# Minibinder mutations against 4-hydroxy-3-methylbut-2-enyl diphosphate reductase

The target is 4-hydroxy-3-methylbut-2-enyl diphosphate reductase from a Deltaproteobacteria bacterium.

Target sequence: MEVLLAKEAGFCFGVRRALKLAERTLARYPRAFSLGPLIHNPQVVKRLKAMGLEPVRDLSEISEGPVVIRSHGARKEVLKQLQERGIEVVDATCPNVKRVQRLAQTASRRGYFVMIVGERDHAEVQGIMSYAEGETAVVDSAGEIPELVRGKRVAVLCQTTQEPEKVGSILRELFGMVTEMLVYNTLCEVTLQRQREALRLASQVDCMVVVGGRESANTRRLVEICRRIQPRTLHIEGPEELREEFFRGAKRVGITAGASTPPELIEAVYRTLVTGDFCGIKSQRIIWGERDGSKP

Starting minibinder: GSDVEMQKIYLGSREVVMKKKRALEKVIKERGLNAKPEAEKDPENPGKLNLILSIASDLSFDDVAKLLAIMGFPV

Here is the predicted structure of the unmutated complex.
């Protein structure tokens, strides 16, 4: 069985920046907080928690700082409330996400209906929406375009992990509906490069393995892209989820990973597949730092 | 309708924006399209340009799709 690793996989610049800021904060403070996970990778979140970064669900769980704003950003109201309470904020929002937030606010102040192409419930999109100070909508397909945009001036922004072809389909439909359309290309170049590599690799293999957190939008996009070409695509968060039966009869197996996936995790998956030494209880426990048999 | 004007802004390096602008101009000229690409400085990003494409509403789907693809959004 041949194992092929995508050349561009794992941590991007934005994630590395967020991790550095969190680590610097924890060097100064024994505890810090984040509203939700700093990045969408459970192994990284667990490590940061052990170092003192507590992910919480709500501002009510935070009485003092510092608060590290996750790489996906935060809602405008959250930042305002932290400032009003005198809580120290360390802003680890990816610069690309910051730009989309600023564009949403600017477009709203210029009188545009702000249309966001993306996943409504994702933290990045929630943050972008909070900066749109007027009419706004989130769409994830051309069929979701609300009729009320007909005859309006529309500004189009994208969640940074969106697929260009999906955005193109939405723009085509909008062209026939609106009196003016202002389009910002806010797609992250790292994300685009990884999508292109994933398509190429999926066409060359019998199975694909996509490594990354299930809550990671860029990871889920890679899974979707791979599955269109290679239906035998497995999404895992770590090597302990590999099962030998999935690869039965496969001659070539491809590996890619989302932008929040640490390189050591990708390496562990690669080694497991190459050696054929699929994780048992002992292997999983050693990887997670415990040697006894008491936990999955 | 026939009076719909579409503008698309692309913010990138001078080299990238000017390359895309030349590609748009070539297609527009070859196909005789009622469209106009412009490059402007972005006052908030001094090293970058905005590429603005104005498109008349009478363009066909195929022509709009080709121009969108050059702007970074293939259909």

All structures and effects on binding described here are computed, and none has been tested by experiment.

## The binder's second helix and C-terminal loop

What does F61→Y do in the binder's second helix? It is predicted to impair binding severely. In the starting design, our first parent, F61 rests against target R172. Tyrosine adds only a hydroxyl, yet the mutant cannot be placed reliably on the target. The site may lack room or a hydrogen-bonding partner for that polar tip.

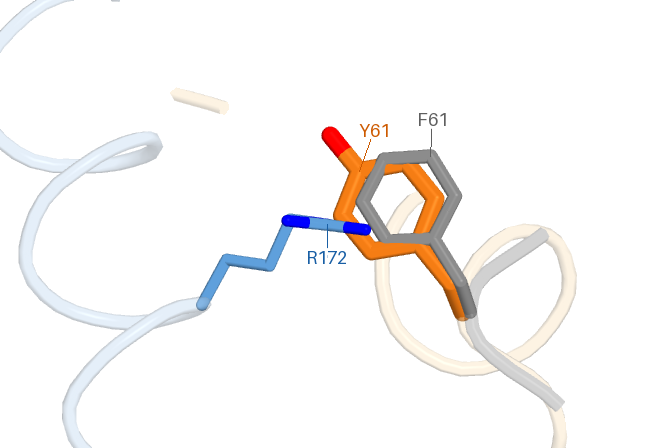
F61→Y is overlaid on the parent's pose near target R172, with the old side chain gray, the new one orange and target residues blue. These views use one predicted model apiece and draw its polar contacts as dashes; the text goes by what most predictions agree on, which may be fewer bonds.

How does the binder fare with two loop mutations, N45→W + F73→D? The modelled interaction gets far weaker. Binder N45 has no consistent contact in the parent, whereas F73 nestles among target V167, L171, N185 and L187. A charge in this largely hydrophobic patch is a plausible cause, but the mutant's pose is uncertain and the tryptophan could also contribute.

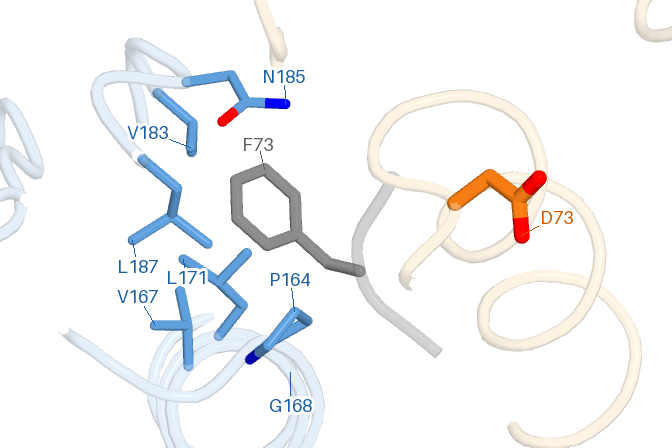
F73→D is superimposed on the parent's pose beside target V167, L171, N185 and L187.

What about Y10→W + F73→V, which introduces no charge? This mutant underperforms badly in silico, with no dependable pose. The parent's Y10, on its first strand, lies against target N185, a neighbour it shares with binder F73. Valine may be too short to cover the phenylalanine's patch, or tryptophan may crowd the strand; the pair cannot tell us which.

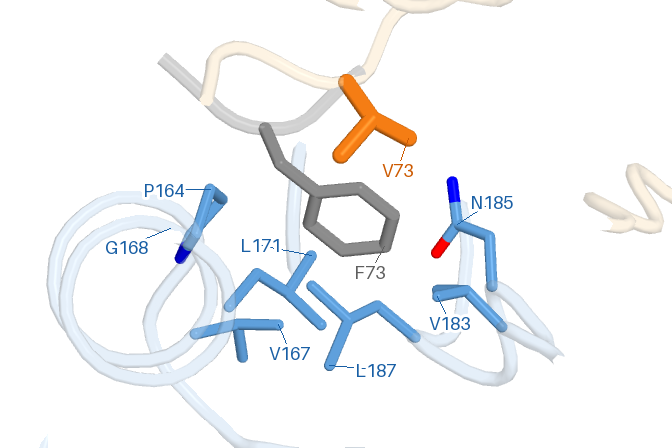
F73→V appears with target V167, L171, V183, N185 and L187.

Where does F61→L + V64→L + F73→H leave the binder? The combination is predicted to be very damaging. It alters three contacts at once: binder F61 with target R172, binder V64 with target F175, and binder F73 with the hydrophobic patch. Histidine keeps a ring but is more polar, which may suit that patch poorly. Without a trustworthy pose, and with three mutations together, the cause stays open.

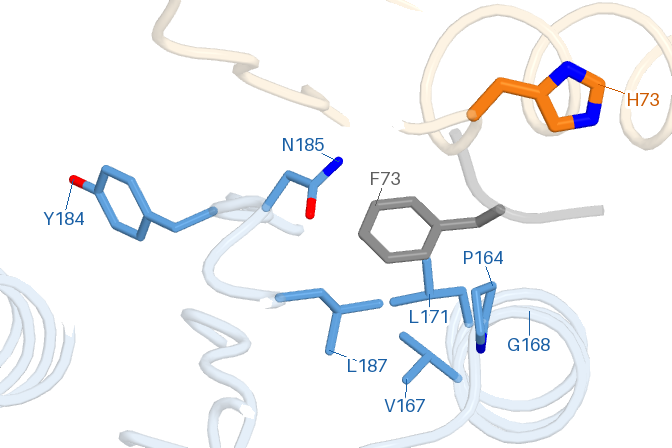
F73→H is laid onto the parent's pose among target V167, L171, Y184, N185 and L187.

How does Q7→I + L68→E compare with the parent? Predicted binding falls sharply, and no clear pose emerges. Binder Q7 pairs with target M181 and V183 through backbone hydrogen bonds, which isoleucine could in principle keep. Binder L68 leans from the second helix onto target L171, so a charged glutamate there seems the likelier problem, although this mutant does not isolate it.

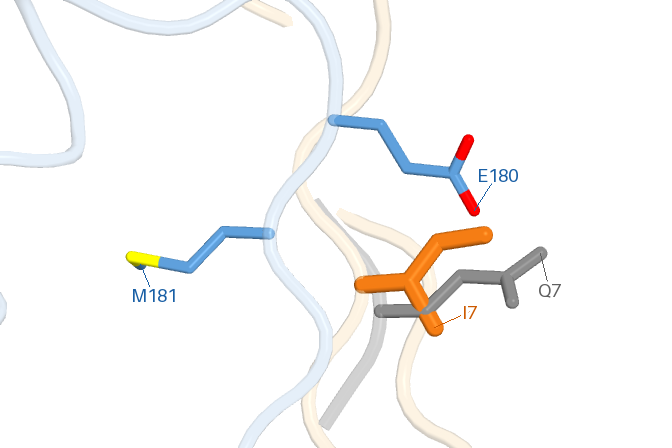
Q7→I is overlaid on the parent's pose next to target E180 and M181.

## The binder's loop around position 44

What follows from reversing a charge with E44→R? The modelled interaction becomes much weaker. The parent's E44 forms a salt bridge with target R102, and arginine would put two positive charges close together. The mutant's placement is unresolved, so repulsion is an inference, but the result argues for keeping the acid.

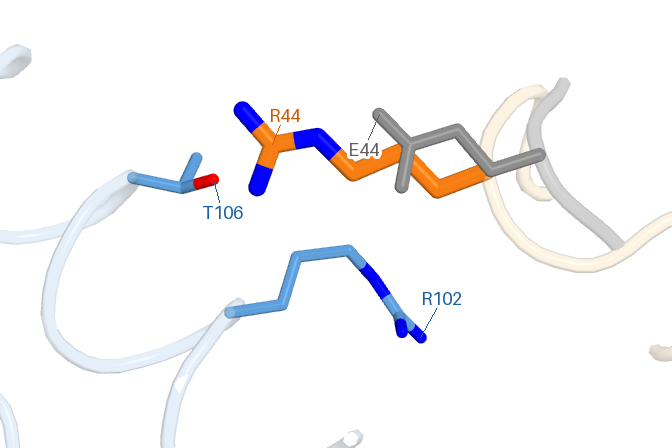
E44→R is shown on the parent's pose with target R102 and T106.

## The face that meets the target's helix

What is the effect of F61→Y + G72→V + V75→L? It greatly underperforms the parent in silico and yields no reliable pose. In the parent's C-terminal loop, G72 grazes target P164 and N185, while V75 sits against target G168. Larger residues might crowd this loop, but F61→Y is already damaging alone, so we learn little about the other two mutations.

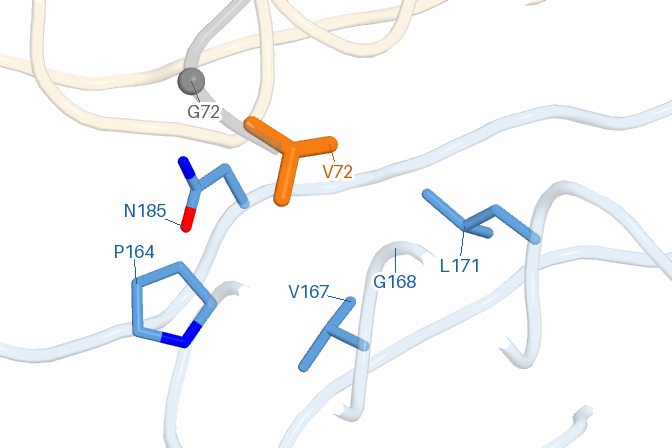
G72→V is drawn near target P164, V167, G168, L171 and N185.

And L68→N on its own? It is predicted to be strongly damaging, leaving the binder's position in doubt. Asparagine is close to leucine in size but polar. The simplest reading is that the spot facing target L171 needs a nonpolar side chain, whether for the contact itself or to support the binder's helix.

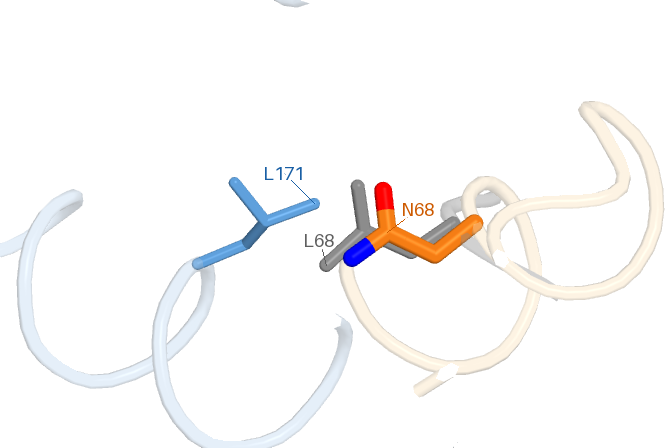
L68→N is superimposed on the parent's pose opposite target L171.

What comes of K8→L + F61→D + F73→T? The modelled interaction weakens drastically, with no convincing pose. The parent's K8 lies along target V183, and its two phenylalanines meet target R172 and the hydrophobic patch. Aspartate might seem a natural partner for arginine, but replacing both rings with small polar groups probably sacrifices too much packing. The effect of K8→L cannot be separated out.

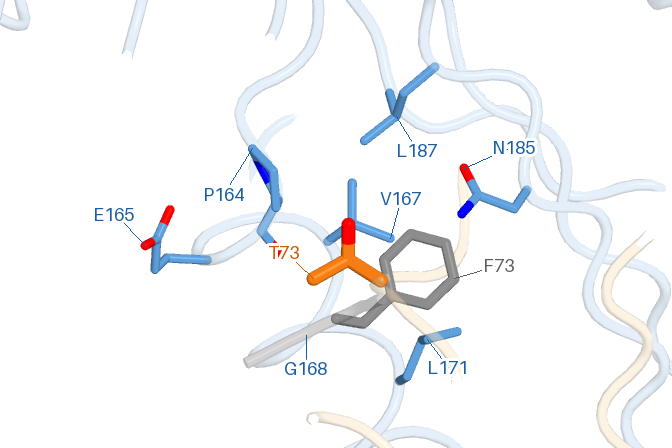
F73→T is laid onto the parent's pose near target P164, V167, L171, N185 and L187.

How does the binder respond to three smaller nonpolar residues, I55→V + F61→L + V75→A? This mutant outperforms the starting design in silico and becomes the parent. Binder position 55, in the third strand, previously had no lasting contact and now meets target F175. Binder L61 also touches F175, in place of target R172, while binder A75 keeps the contact with target G168. Packing around F175 may explain the gain, though no single mutation can claim it.

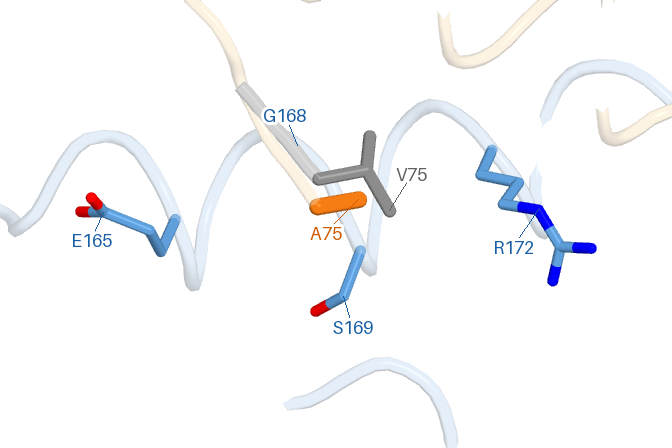
V75→A appears beside target E165, G168, S169 and R172.

## The paired strands and the neighbouring hydrophobic surface

What happens with E5→K + L61→F, which changes the first strand and restores the ring at 61? The pair is predicted to improve binding greatly, and both mutations are carried forward. Binder E5 had no stable partner. K5 hydrogen-bonds to the backbone of target F175 and V178, lies against F175, and pairs its own backbone with target M181. Lysine plausibly fits because its long nonpolar stem ends in a donor for backbone carbonyls.

Binder F61 now spans target L171, R172 and F175, where leucine reached only F175. The pose also shifts, loosening the contacts of binder L68, P74 and A75 with target L171, E165 and G168, respectively. Both mutations may contribute to the gain.

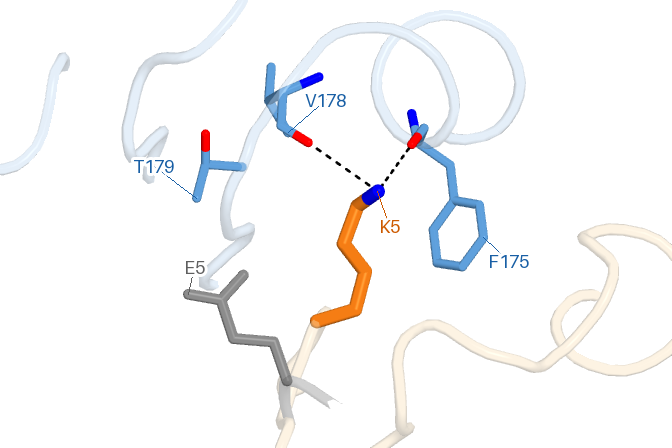
E5→K is shown with target F175, V178 and T179, with the old binder laid onto the new pose.

What does F73→L + A75→P do to the C-terminal loop? It is predicted to be tolerated, with about the same result as the parent, which is retained. Binder L73 keeps the ring's contacts with target V167 and L187 but gives up target P164 and N185. Binder P75, like alanine, only skims the target around G168. In this background, a fairly large hydrophobic side chain at 73 appears sufficient, even without a ring.

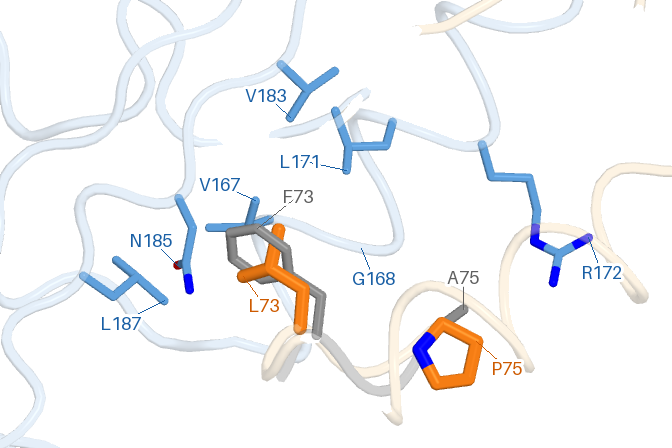
F73→L + A75→P is drawn with target V167, G168, L171, N185 and L187.

How does the longer, more flexible side chain of L68→M perform? It underperforms in silico, so leucine stays. Methionine settles against target L171, which the parent's L68 now only brushes. Elsewhere, binder M71 gains a backbone hydrogen bond to target N185, while binder M6 loses contact with target F175. That loss may matter, but these mixed changes do not clearly explain the decline.

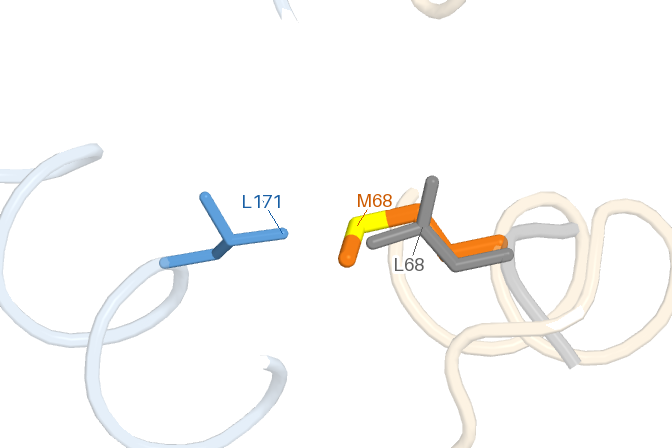
L68→M is shown next to target L171.

What if K5→V puts a typical strand residue in the first strand? The modelled interaction gets weaker, and the parent keeps its lysine. Valine preserves backbone pairing with target M181 but loses the hydrogen bonds to target F175 and V178, along with the packing against F175. Binder M71, F73 and P74 pick up contacts with target N185, V183 and E165, respectively, apparently without compensating. This suggests that the lysine side chain itself matters.

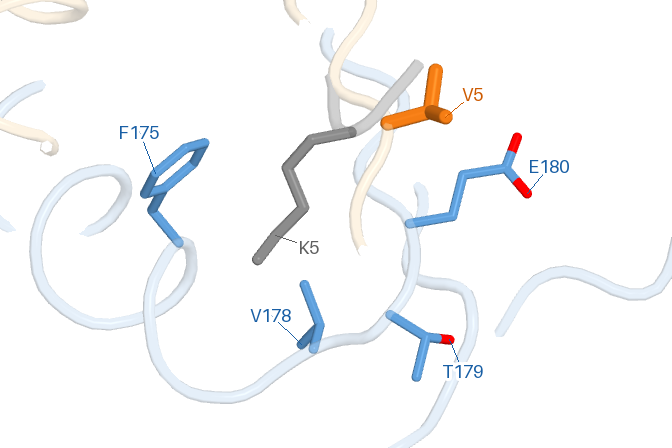
K5→V appears with target F175, V178, T179 and E180.

And the same exchange farther along the strand, K8→V? It is predicted to be advantageous and is kept. Binder K8 touches target V183 and N185, whereas valine touches only V183. Binder M71 gains a backbone hydrogen bond to N185, and binder F73 and P74 reach target V183 and E165, respectively. These gains also accompany K5→V, so they cannot alone account for the outcome. Perhaps valine suits the strand and its nonpolar neighbour here without costing any side-chain hydrogen bonds to the target.

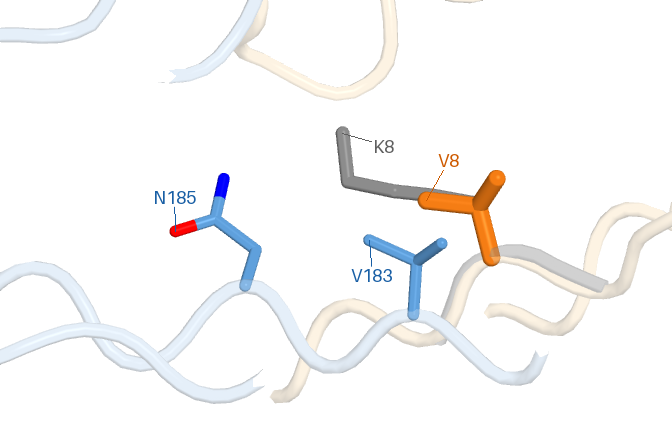
K8→V is drawn beside target V183 and N185.

## The interface as a whole

The best design carries E5→K + K8→V + I55→V + V75→A and far outperforms the starting design in silico.

Its sequence: GSDVKMQVIYLGSREVVMKKKRALEKVIKERGLNAKPEAEKDPENPGKLNLILSVASDLSFDDVAKLLAIMGFPA

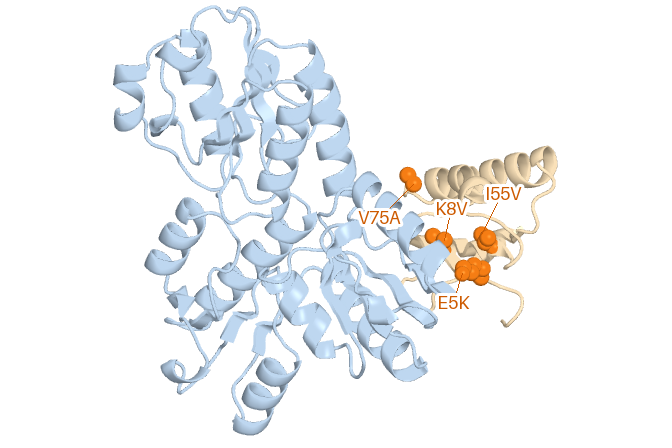
The whole complex shows the target in pale blue and the binder in pale orange, with side chains that differ from the start as orange spheres.

The predictions favor a binder strand whose backbone, at positions 5, 7 and 9, pairs with target M181, V183 and N185. Along it they prefer lysine at 5, reaching the backbone of target F175 and V178, and valine at 8, against target V183.

Beside that strand, they favor hydrophobic cover: binder F61 across target L171, R172 and F175, leucine at 68, and phenylalanine or possibly leucine at 73 against target V167 and L187. Alanine suffices at binder position 75. Acidic binder residues complete the modelled interface, with E44 meeting target R102 and D62 meeting target R172, although D62 is never varied.

The clearest things to avoid for predicted binding are tyrosine at binder position 61, arginine at 44, asparagine or methionine at 68, and valine at 5. Small or polar residues at 73 also look unfavorable, though that evidence comes only from combined mutations.